# Reading an antibody interface on a bacterial cupin

The surface this antibody Fv covers is mostly loops, with a few strand residues among them. It belongs to a bacterial cupin domain-containing protein and mixes aromatic and aliphatic side chains with charges of both signs.

Target: MNKYNISDFVRGWIVGGFEPTLFNTTDVEFAIQEFKKGDKEANHCHKIATEITVIVQGKALMKDMILNKGDIVKISPGEYTNFEALEDTTTAVIKLPGALNDKYLEE

Starting design: VH: QVQLQQSGAELVRPGTSVKISCKASGYTFTLRNAGWVKQRPGHGLEWIGDINTRILFANYNEKFKGKATLTADTSSSTAYMQLSSLTSEDSAVYFCATSSRFTYYWGQGTTLTVSS VL: DIQMTQSSSSFSVSLGDRTTITCKASEDLYEEVAWFQQKPGNAPRLLISGADLLQTGVPSRFSGSGSGKDYTLSITSLQTEDVATYYCQQTDDSSRTFGGGTKLEIK

This is the structural model for those sequences.
């Protein structure tokens, strides 16, 4: 059993098809993401991956839904979503599978 | 030691097709996409598209739809790009590339000359 | 498609000087920008990914910064080996658009 810290990884990405990683795979990507109040991500979708986002701490807005600590959103391939941190927010994000270059902006 | 080895230079006539190969080594082929880039003399780099080597899903720059066809053979760890209906505008150096979330590696380039 | 504009096509710079190369996106990129160096006759070489992540083996005189639509590559203490063409690429969405390139030359 080995101990690691989030600072050993780049931008919170812990598992996936990249380096550094705890487990090099495209079966899944896993990250812990930190947002400051007011941080936003524009409307986008994935065509391959299912994304699961858990609000670990804080509060966020996603497609007119207010999400508090403990709330979980499952986003299917082709489904558009966005993100705004309503306060300092920590998320856990899983993508199944881990697909590279899979982000599409709405026109 | 990620390496991408591309097939050799091509001299072809207008109206024909060509297929450029990109053989990967030093990583598990299905863990990264295979991408393609065009560079004409005096014109910068131009993204053509890439193929997800796990599920063989290709994504194209709209400009190259109908011109380029991306495929991959996982048993030989080789990506392919076919260029069809060649014209002098297709004369360029073509690079394959592979990327992860944080890294990016390039092949050596393949020079295509389309001449009568 | 997200457009990437490098406002200067070339610079003449003195050895030892600091210089910066800028890249402007038509849409916010959330720090998904890569910078490449290309010397004549060679394939491009990745210098920076994720706007500011210096790649292994790239001299520390190179750095990247930026957010939103505005990104920069900085070179401190310019060396003769830094004479090259530099490209930005947005890696945020699937169009993965390159900037037009900026050529550095020695005065």
């Amino acid at each position: 059993m080995n101990k690691y810290n989030i600072s050993d990884f780049v931008r919170g990405w812990i598992v996936g098809g990249f380096e550094p990683t705890l487990f090099n795979t495209t079966d899944v990507e896993f990250a812990i993401q930190e947002f400051k109040k007011g941080d936003k991500e524009a409307n986008h979708c994935h065509k391959i991956a299912t994304e699961i986002t858990v609000i670990v701490q804080g509060k966020a807005l996603m497609k007119d839904m207010i999400l508090n600590k403990g709330d979980i959103v499952k986003i299917s391939p082709g489904e558009y979503t966005n993100f705004e941190a309503l306060e300092d927010t920590t998320t856990a994000v899983i993508k199944l599978p881990g697909a590279l270059n899979d982000k599409y902006l709405e026109e | 030691q990620v390496q991408l080895q591309q097939s050799g230079a091509e001299l072809v006539r207008p109206g024909t097709s060509v297929k450029i190969s990109c053989k990967a080594s030093g990583y598990t082929f299905t863990l990264r996409n295979a991408g393609w880039v065009k560079q004409r003399p005096g014109h910068g780099l131009e993204w053509i598209g890439d193929i997800n080597t796990r599920i063989l899903f290709a994504n194209y720059n709209e400009k190259f739809k109908g011109k380029a066809t991306l495929t991959a053979d996982t048993s030989s760890s080789t990506a392919y790009m076919q260029l069809s209906s060649l014209t002098s505008e297709d004369s360029a150096v073509y690079f394959c590339a592979t990327s992860s979330r944080f890294t990016y590696y390039w092949g050596q380039g393949t020079t295509l000359t389309v001449s009568s | 498609d997200i457009q990437m504009t490098q406002s200067s096509s070339s610079f003449s710079v003195s050895l030892g000087d600091r210089t910066t190369i800028t890249c402007k996106a038509s849409e916010d990129l959330y720090e998904e920008v890569a910078w490449f160096q290309q010397k004549p006759g060679n394939a491009p070489r990745l210098l920076i990914s994720g706007a500011d992540l210096l790649q292994t083996g790239v001299p520390s005189r190179f750095s990247g910064s930026g957010s939103g639509k505005d990104y920069t590559l900085s070179i401190t203490s310019l060396q003769t080996e830094d004479v090259a063409t530099y490209y930005c690429q947005q890696t945020d969405d699937s169009s993965r658009t390159f900037g037009g390139g900026t050529k550095l030359e020695i005065k």

Every structure and binding outcome here is a computational estimate, and none has been measured. Numbering runs sequentially along each chain, without an antibody scheme. Each round is compared with the parent sequence, the best design so far.

## Round 1: light D92N

Light D92 packs against target K103 and forms a salt bridge with it. Does the charge matter?

Result: The mutation is predicted to be tolerated, with no gain, so the parent stays. Asparagine hydrogen-bonds to K103, which apparently serves about as well.

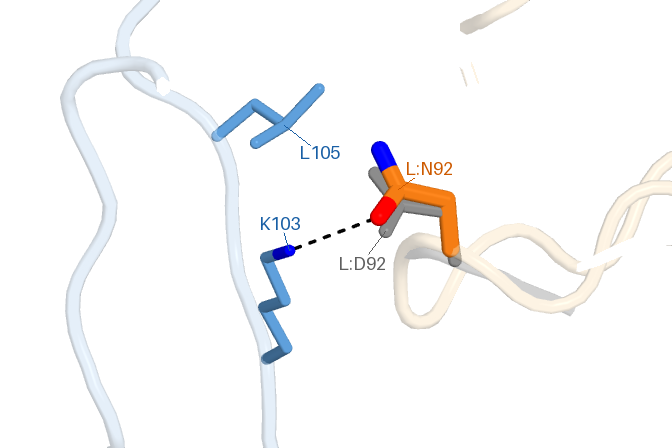
Light D92N beside target K103 and L105, with the old side chain gray, the new one orange and target residues blue. Only one of the repeated predictions is pictured each time, with dashes for its possible hydrogen bonds; some don't hold up in repeat predictions, and the text doesn't count them.

## Round 2: heavy D50E/R101N

Heavy D50 hydrogen-bonds to target N101. Heavy R101 lies against target W13 and F18 and pairs with E29, close to the like-charged K95. What if one lengthens and the other shortens?

Result: The pair is predicted to impair binding severely and is dropped. Heavy E50 keeps its bond, but the new asparagine only grazes F18. Losing arginine's packing and charge probably outweighs a new salt bridge from heavy R32 to target E19.

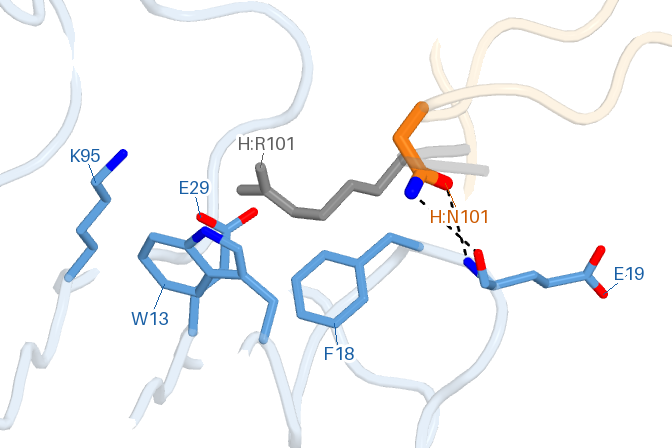
Heavy R101N with target W13, F18, E29 and K95.

## Round 3: heavy R32Y/I55Y

Heavy R32 hardly reaches target L100, while heavy I55 rests on target I48. How do two tyrosines fare?

Result: This design ranks worse and is set aside. Y32 packs against target G17 and hydrogen-bonds to E19; Y55 trades I48 for target P97 and A99. Heavy L31 and R54 both lose their packing on target T26, so the rings may disturb their neighbours.

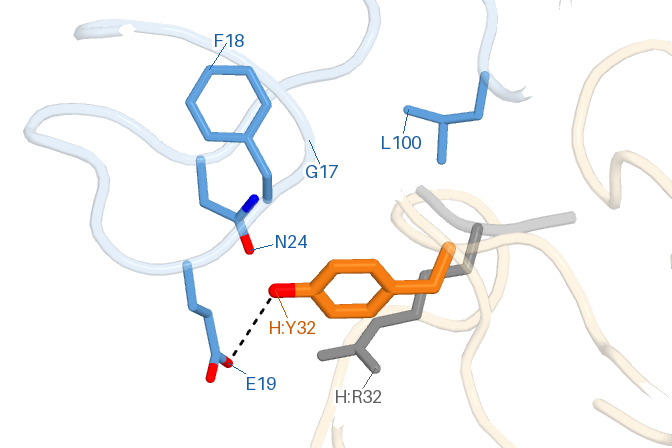
Heavy R32Y near target G17, E19 and L100.

## Round 4: heavy S100N

Heavy S100, in CDR-H3, touches target F18. What does an amide do here?

Result: S100N is predicted to improve binding and joins the parent sequence. Asparagine keeps F18 and hydrogen-bonds to target E19, likely because it reaches farther than serine. Light R96 also gains a hydrogen bond to target N101.

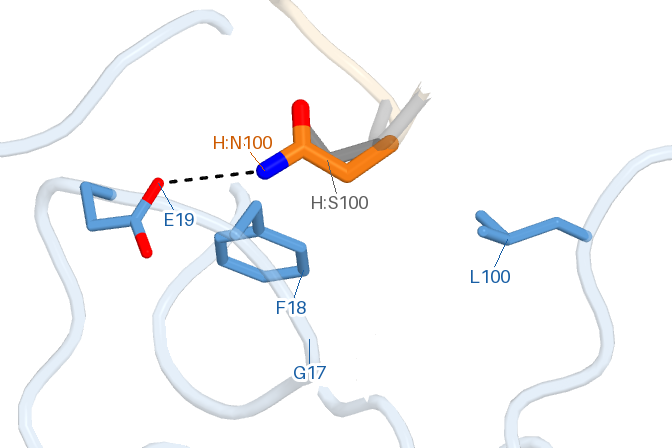
Heavy S100N beside target F18 and E19.

## Round 5: heavy F102Y

Heavy F102 sits against target V10, W13 and F18. What difference does one hydroxyl make?

Result: It is expected to hurt, so phenylalanine stays. Tyrosine hydrogen-bonds to the V10 backbone and touches target E19 but leaves W13, while light D92 stops packing on target K103. The hydroxyl may fit poorly in this largely nonpolar patch.

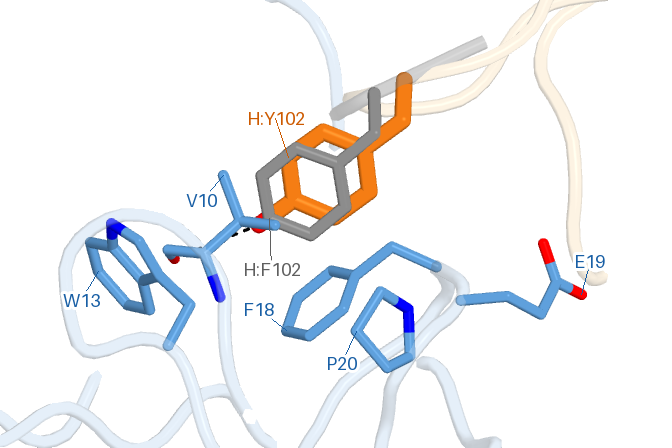
Heavy F102Y among target V10, W13, F18 and E19.

## Round 6: light S94N

Light S94 makes a backbone-to-backbone hydrogen bond with target K103 and packs against Y104. How does asparagine compare?

Result: The mutation is expected to reduce affinity and is discarded. Both contacts survive, but packing is lost between heavy N59 and target Y104, and between light D92 and target K103. The larger side chain may nudge this loop away.

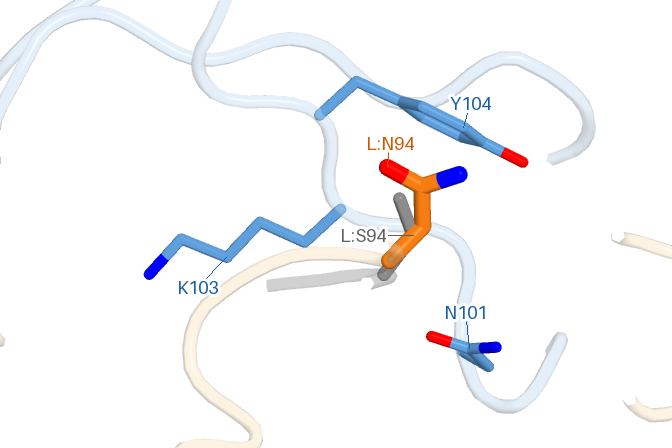
Light S94N beside target K103 and Y104.

## Round 7: heavy R101Q, light G50A

Heavy R101 contacts target W13, F18 and E29, and the backbone of light G50 hydrogen-bonds to target R11. What follows from a neutral amide and an added methyl?

Result: The combination ranks far worse, leaving the parent unchanged. Light A50 retains its bond, but heavy Q101 holds only F18, and heavy F102 loses W13. As in round 2, heavy R32 pairs with target E19, yet the missing arginine probably matters more.

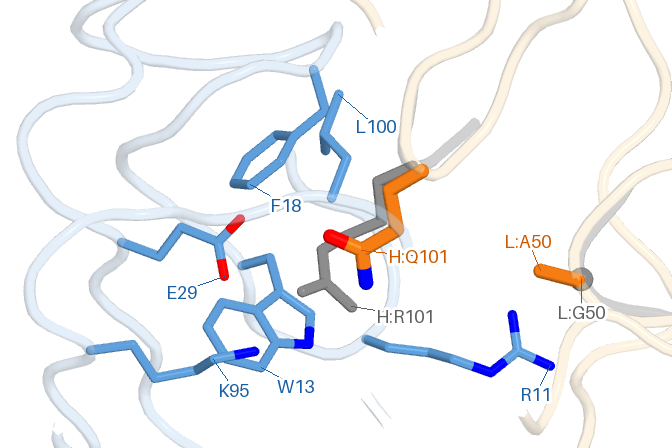
Heavy R101Q and light G50A with target R11, W13, F18 and E29.

## Round 8: heavy R54K, light S94A

Heavy R54 packs on target T26 and D27, hydrogen-bonding to the first and forming a salt bridge with the second. Light S94 lies against target K103 and Y104. What happens when both shrink?

Result: Together they are predicted to be advantageous, and both are carried forward. Heavy K54 keeps only the salt bridge. Light A94 preserves serine's contacts and adds a backbone hydrogen bond to target N101, while light D93 bonds to the target L105 backbone. A closer fit of CDR-L3 is plausible, though neither mutation is tested alone.

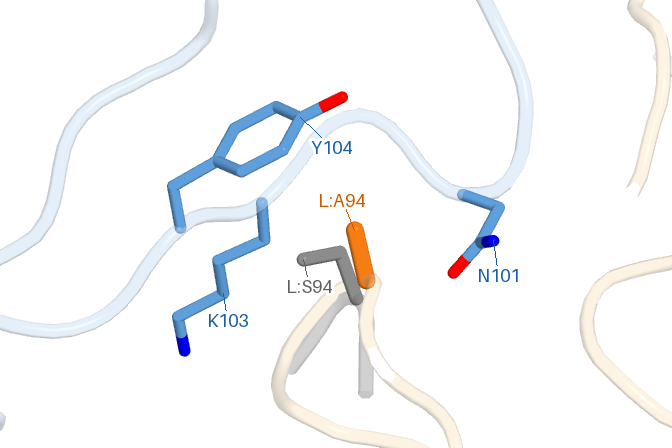
Light S94A with target N101, K103 and Y104.

## Round 9: heavy N52D/S99F

Heavy N52 only brushes target A99 and L100, and heavy S99 scarcely meets that same leucine. What do an acid and an aromatic ring bring?

Result: The pair is expected to enhance affinity and enters the parent sequence. D52 remains peripheral, while F99 packs against target N101. Heavy N100 now contacts target L100, and light A94 packs on target N101. Better filling around this loop may explain the gain, but the credit cannot be divided.

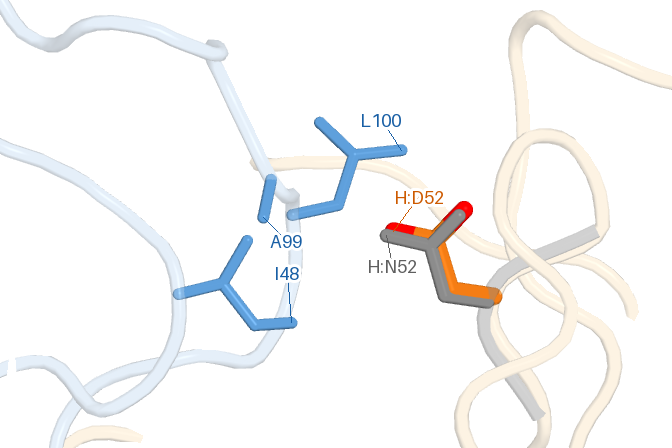
Heavy N52D near target I48, A99 and L100.

## Round 10: heavy F57W/R101W

Heavy F57 leans on target I48, and heavy R101 spans target W13, F18 and E29. How does tryptophan serve at both?

Result: These mutations are predicted to be damaging and are not kept. W57 still meets I48. W101 packs on target F18, E29 and L100, but a hydrogen bond replaces the E29 salt bridge, and both it and heavy F102 lose W13. Bulk seems an incomplete substitute for arginine.

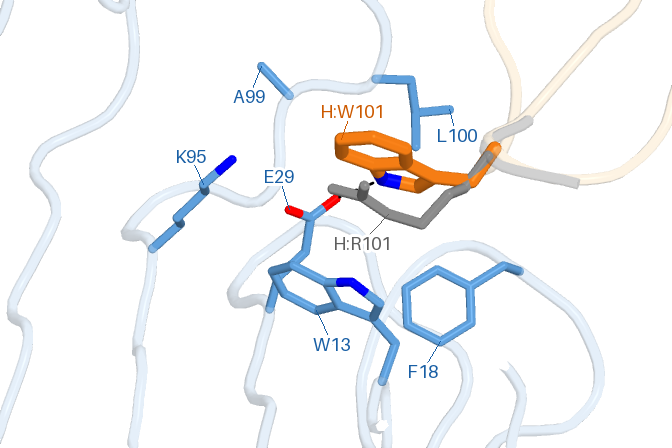
Heavy R101W among target W13, F18, E29 and L100.

## Round 11: heavy F102W

Heavy F102 again faces target V10, W13 and F18. What does a larger ring do?

Result: The design ranks about level, and the parent stands. Tryptophan retains V10 and F18 but not W13, so losing W13 is unlikely to explain tyrosine's result by itself.

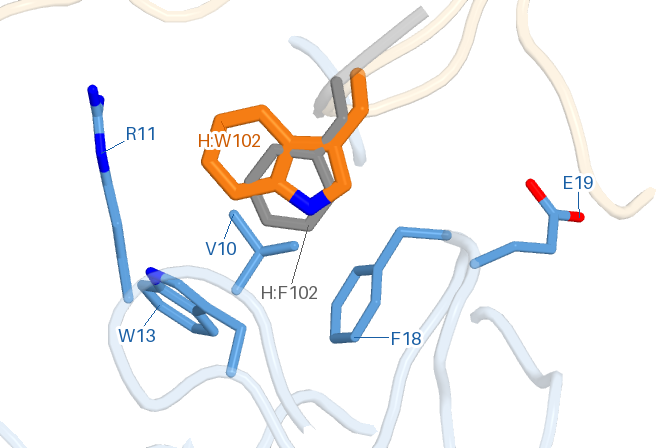
Heavy F102W beside target V10, W13 and F18.

## Round 12: heavy F102L

Does heavy F102 need a ring to cover those same three target residues?

Result: Leucine is predicted to be tolerated but does not displace the parent. It touches all three, while nearby contacts are both gained and lost. Hydrophobic character appears to count more than aromaticity.

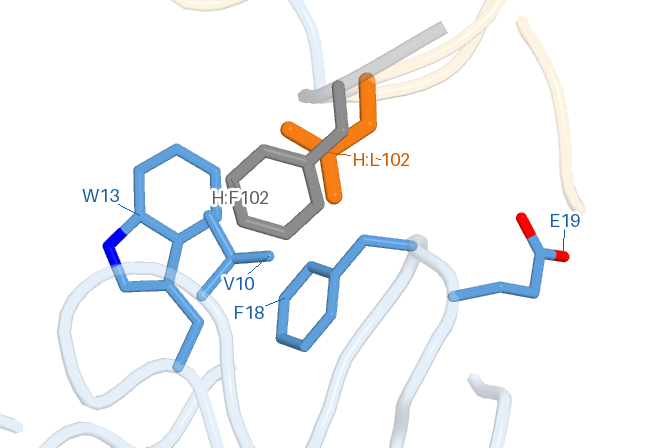
Heavy F102L against target V10, W13 and F18.

## Round 13: light D93V/A94L

Light D93 packs on target L105 and bonds to its backbone; light A94 contacts target N101, K103 and Y104. How do branched hydrophobic side chains fare?

Result: They are expected to hurt badly and are dropped. V93 packs on K103 and L105 without the hydrogen bond, and L94 loses target N101. Crowding at position 94 would fit round 6, although valine may share the blame.

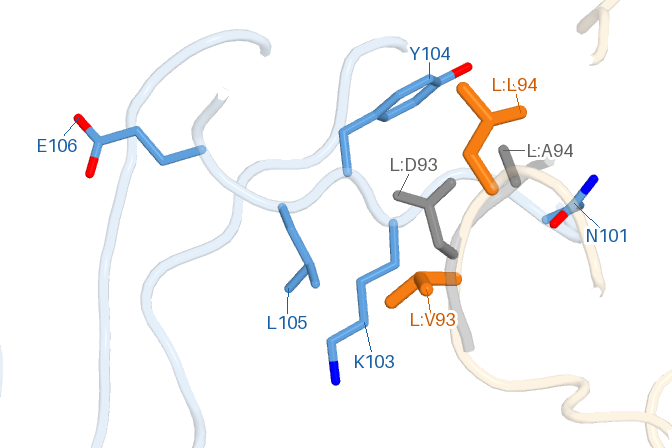
Light D93V/A94L along target N101, K103, Y104 and L105.

## Round 14: heavy T30I, light E31M

Heavy T30 just grazes target T26, while light E31 forms a salt bridge with target R11. What if both turn nonpolar?

Result: Predicted binding hardly changes, and the parent is retained. Both new side chains make only marginal contact. The lost salt bridge may be dispensable because light D52 also pairs with R11.

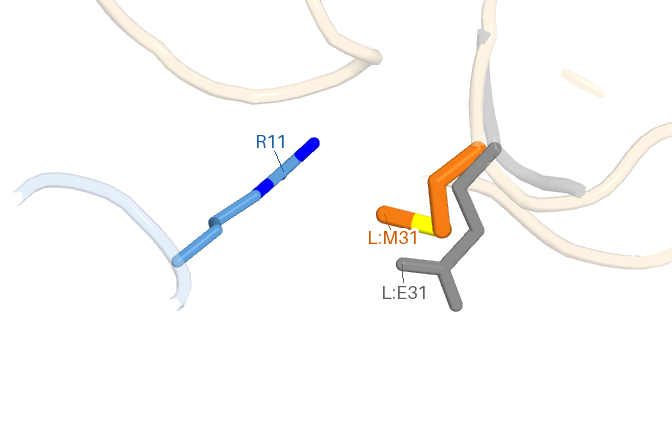
Light E31M near target R11.

## Round 15: light D52E

Light D52 is the other acid paired with target R11. Does its length matter?

Result: D52E ranks about the same and is not adopted. The salt bridge persists, probably because flexible side chains absorb the extra methylene.

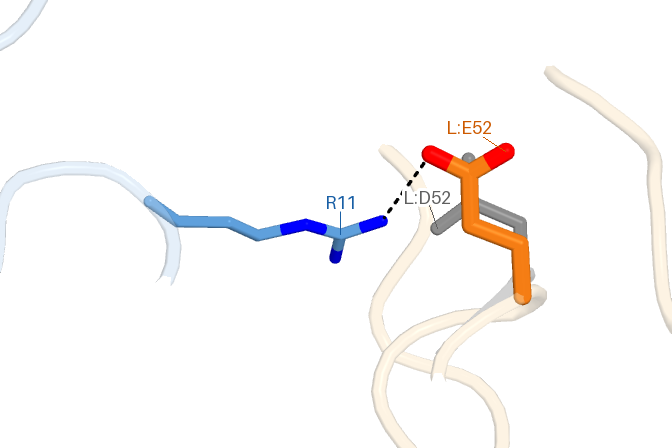
Light D52E beside target R11.

## What this target wants

The best design comes from round 9 and carries heavy N52D/R54K/S99F/S100N and light S94A. It ranks far better than the start, with a confidently predicted interface.

Final design: VH: QVQLQQSGAELVRPGTSVKISCKASGYTFTLRNAGWVKQRPGHGLEWIGDIDTKILFANYNEKFKGKATLTADTSSSTAYMQLSSLTSEDSAVYFCATFNRFTYYWGQGTTLTVSS VL: DIQMTQSSSSFSVSLGDRTTITCKASEDLYEEVAWFQQKPGNAPRLLISGADLLQTGVPSRFSGSGSGKDYTLSITSLQTEDVATYYCQQTDDASRTFGGGTKLEIK

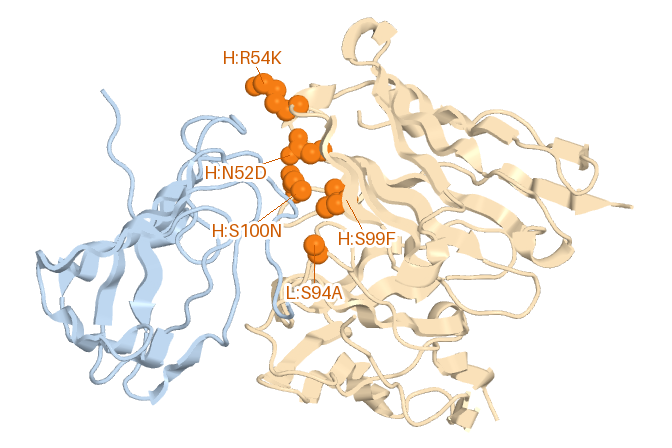
The final complex, with the target pale blue, the binder pale orange and side chains that differ from the start as orange spheres.

At the target's V10, W13, F18, E19 and E29 patch, the predictions favor asparagine at heavy 100, arginine at heavy 101, and phenylalanine, leucine or tryptophan at heavy 102. Avoid tyrosine at 102. Every design replacing heavy R101 ranks worse, though each carries a second mutation.

Along target L100 to L105, they favor a small residue at light 94, the hydrogen-bonding light D93, and heavy F99 (introduced with heavy D52), with heavy D50 and light R96 bonding to target N101. Avoid asparagine at light 94, the light D93V/A94L pair and, elsewhere, heavy R32Y/I55Y.

The remaining salt bridges look more forgiving. The best design keeps a base at heavy 54 for target D27 and acids facing target R11 and K103, but neutralizing light 31 or light 92 costs little in the predictions.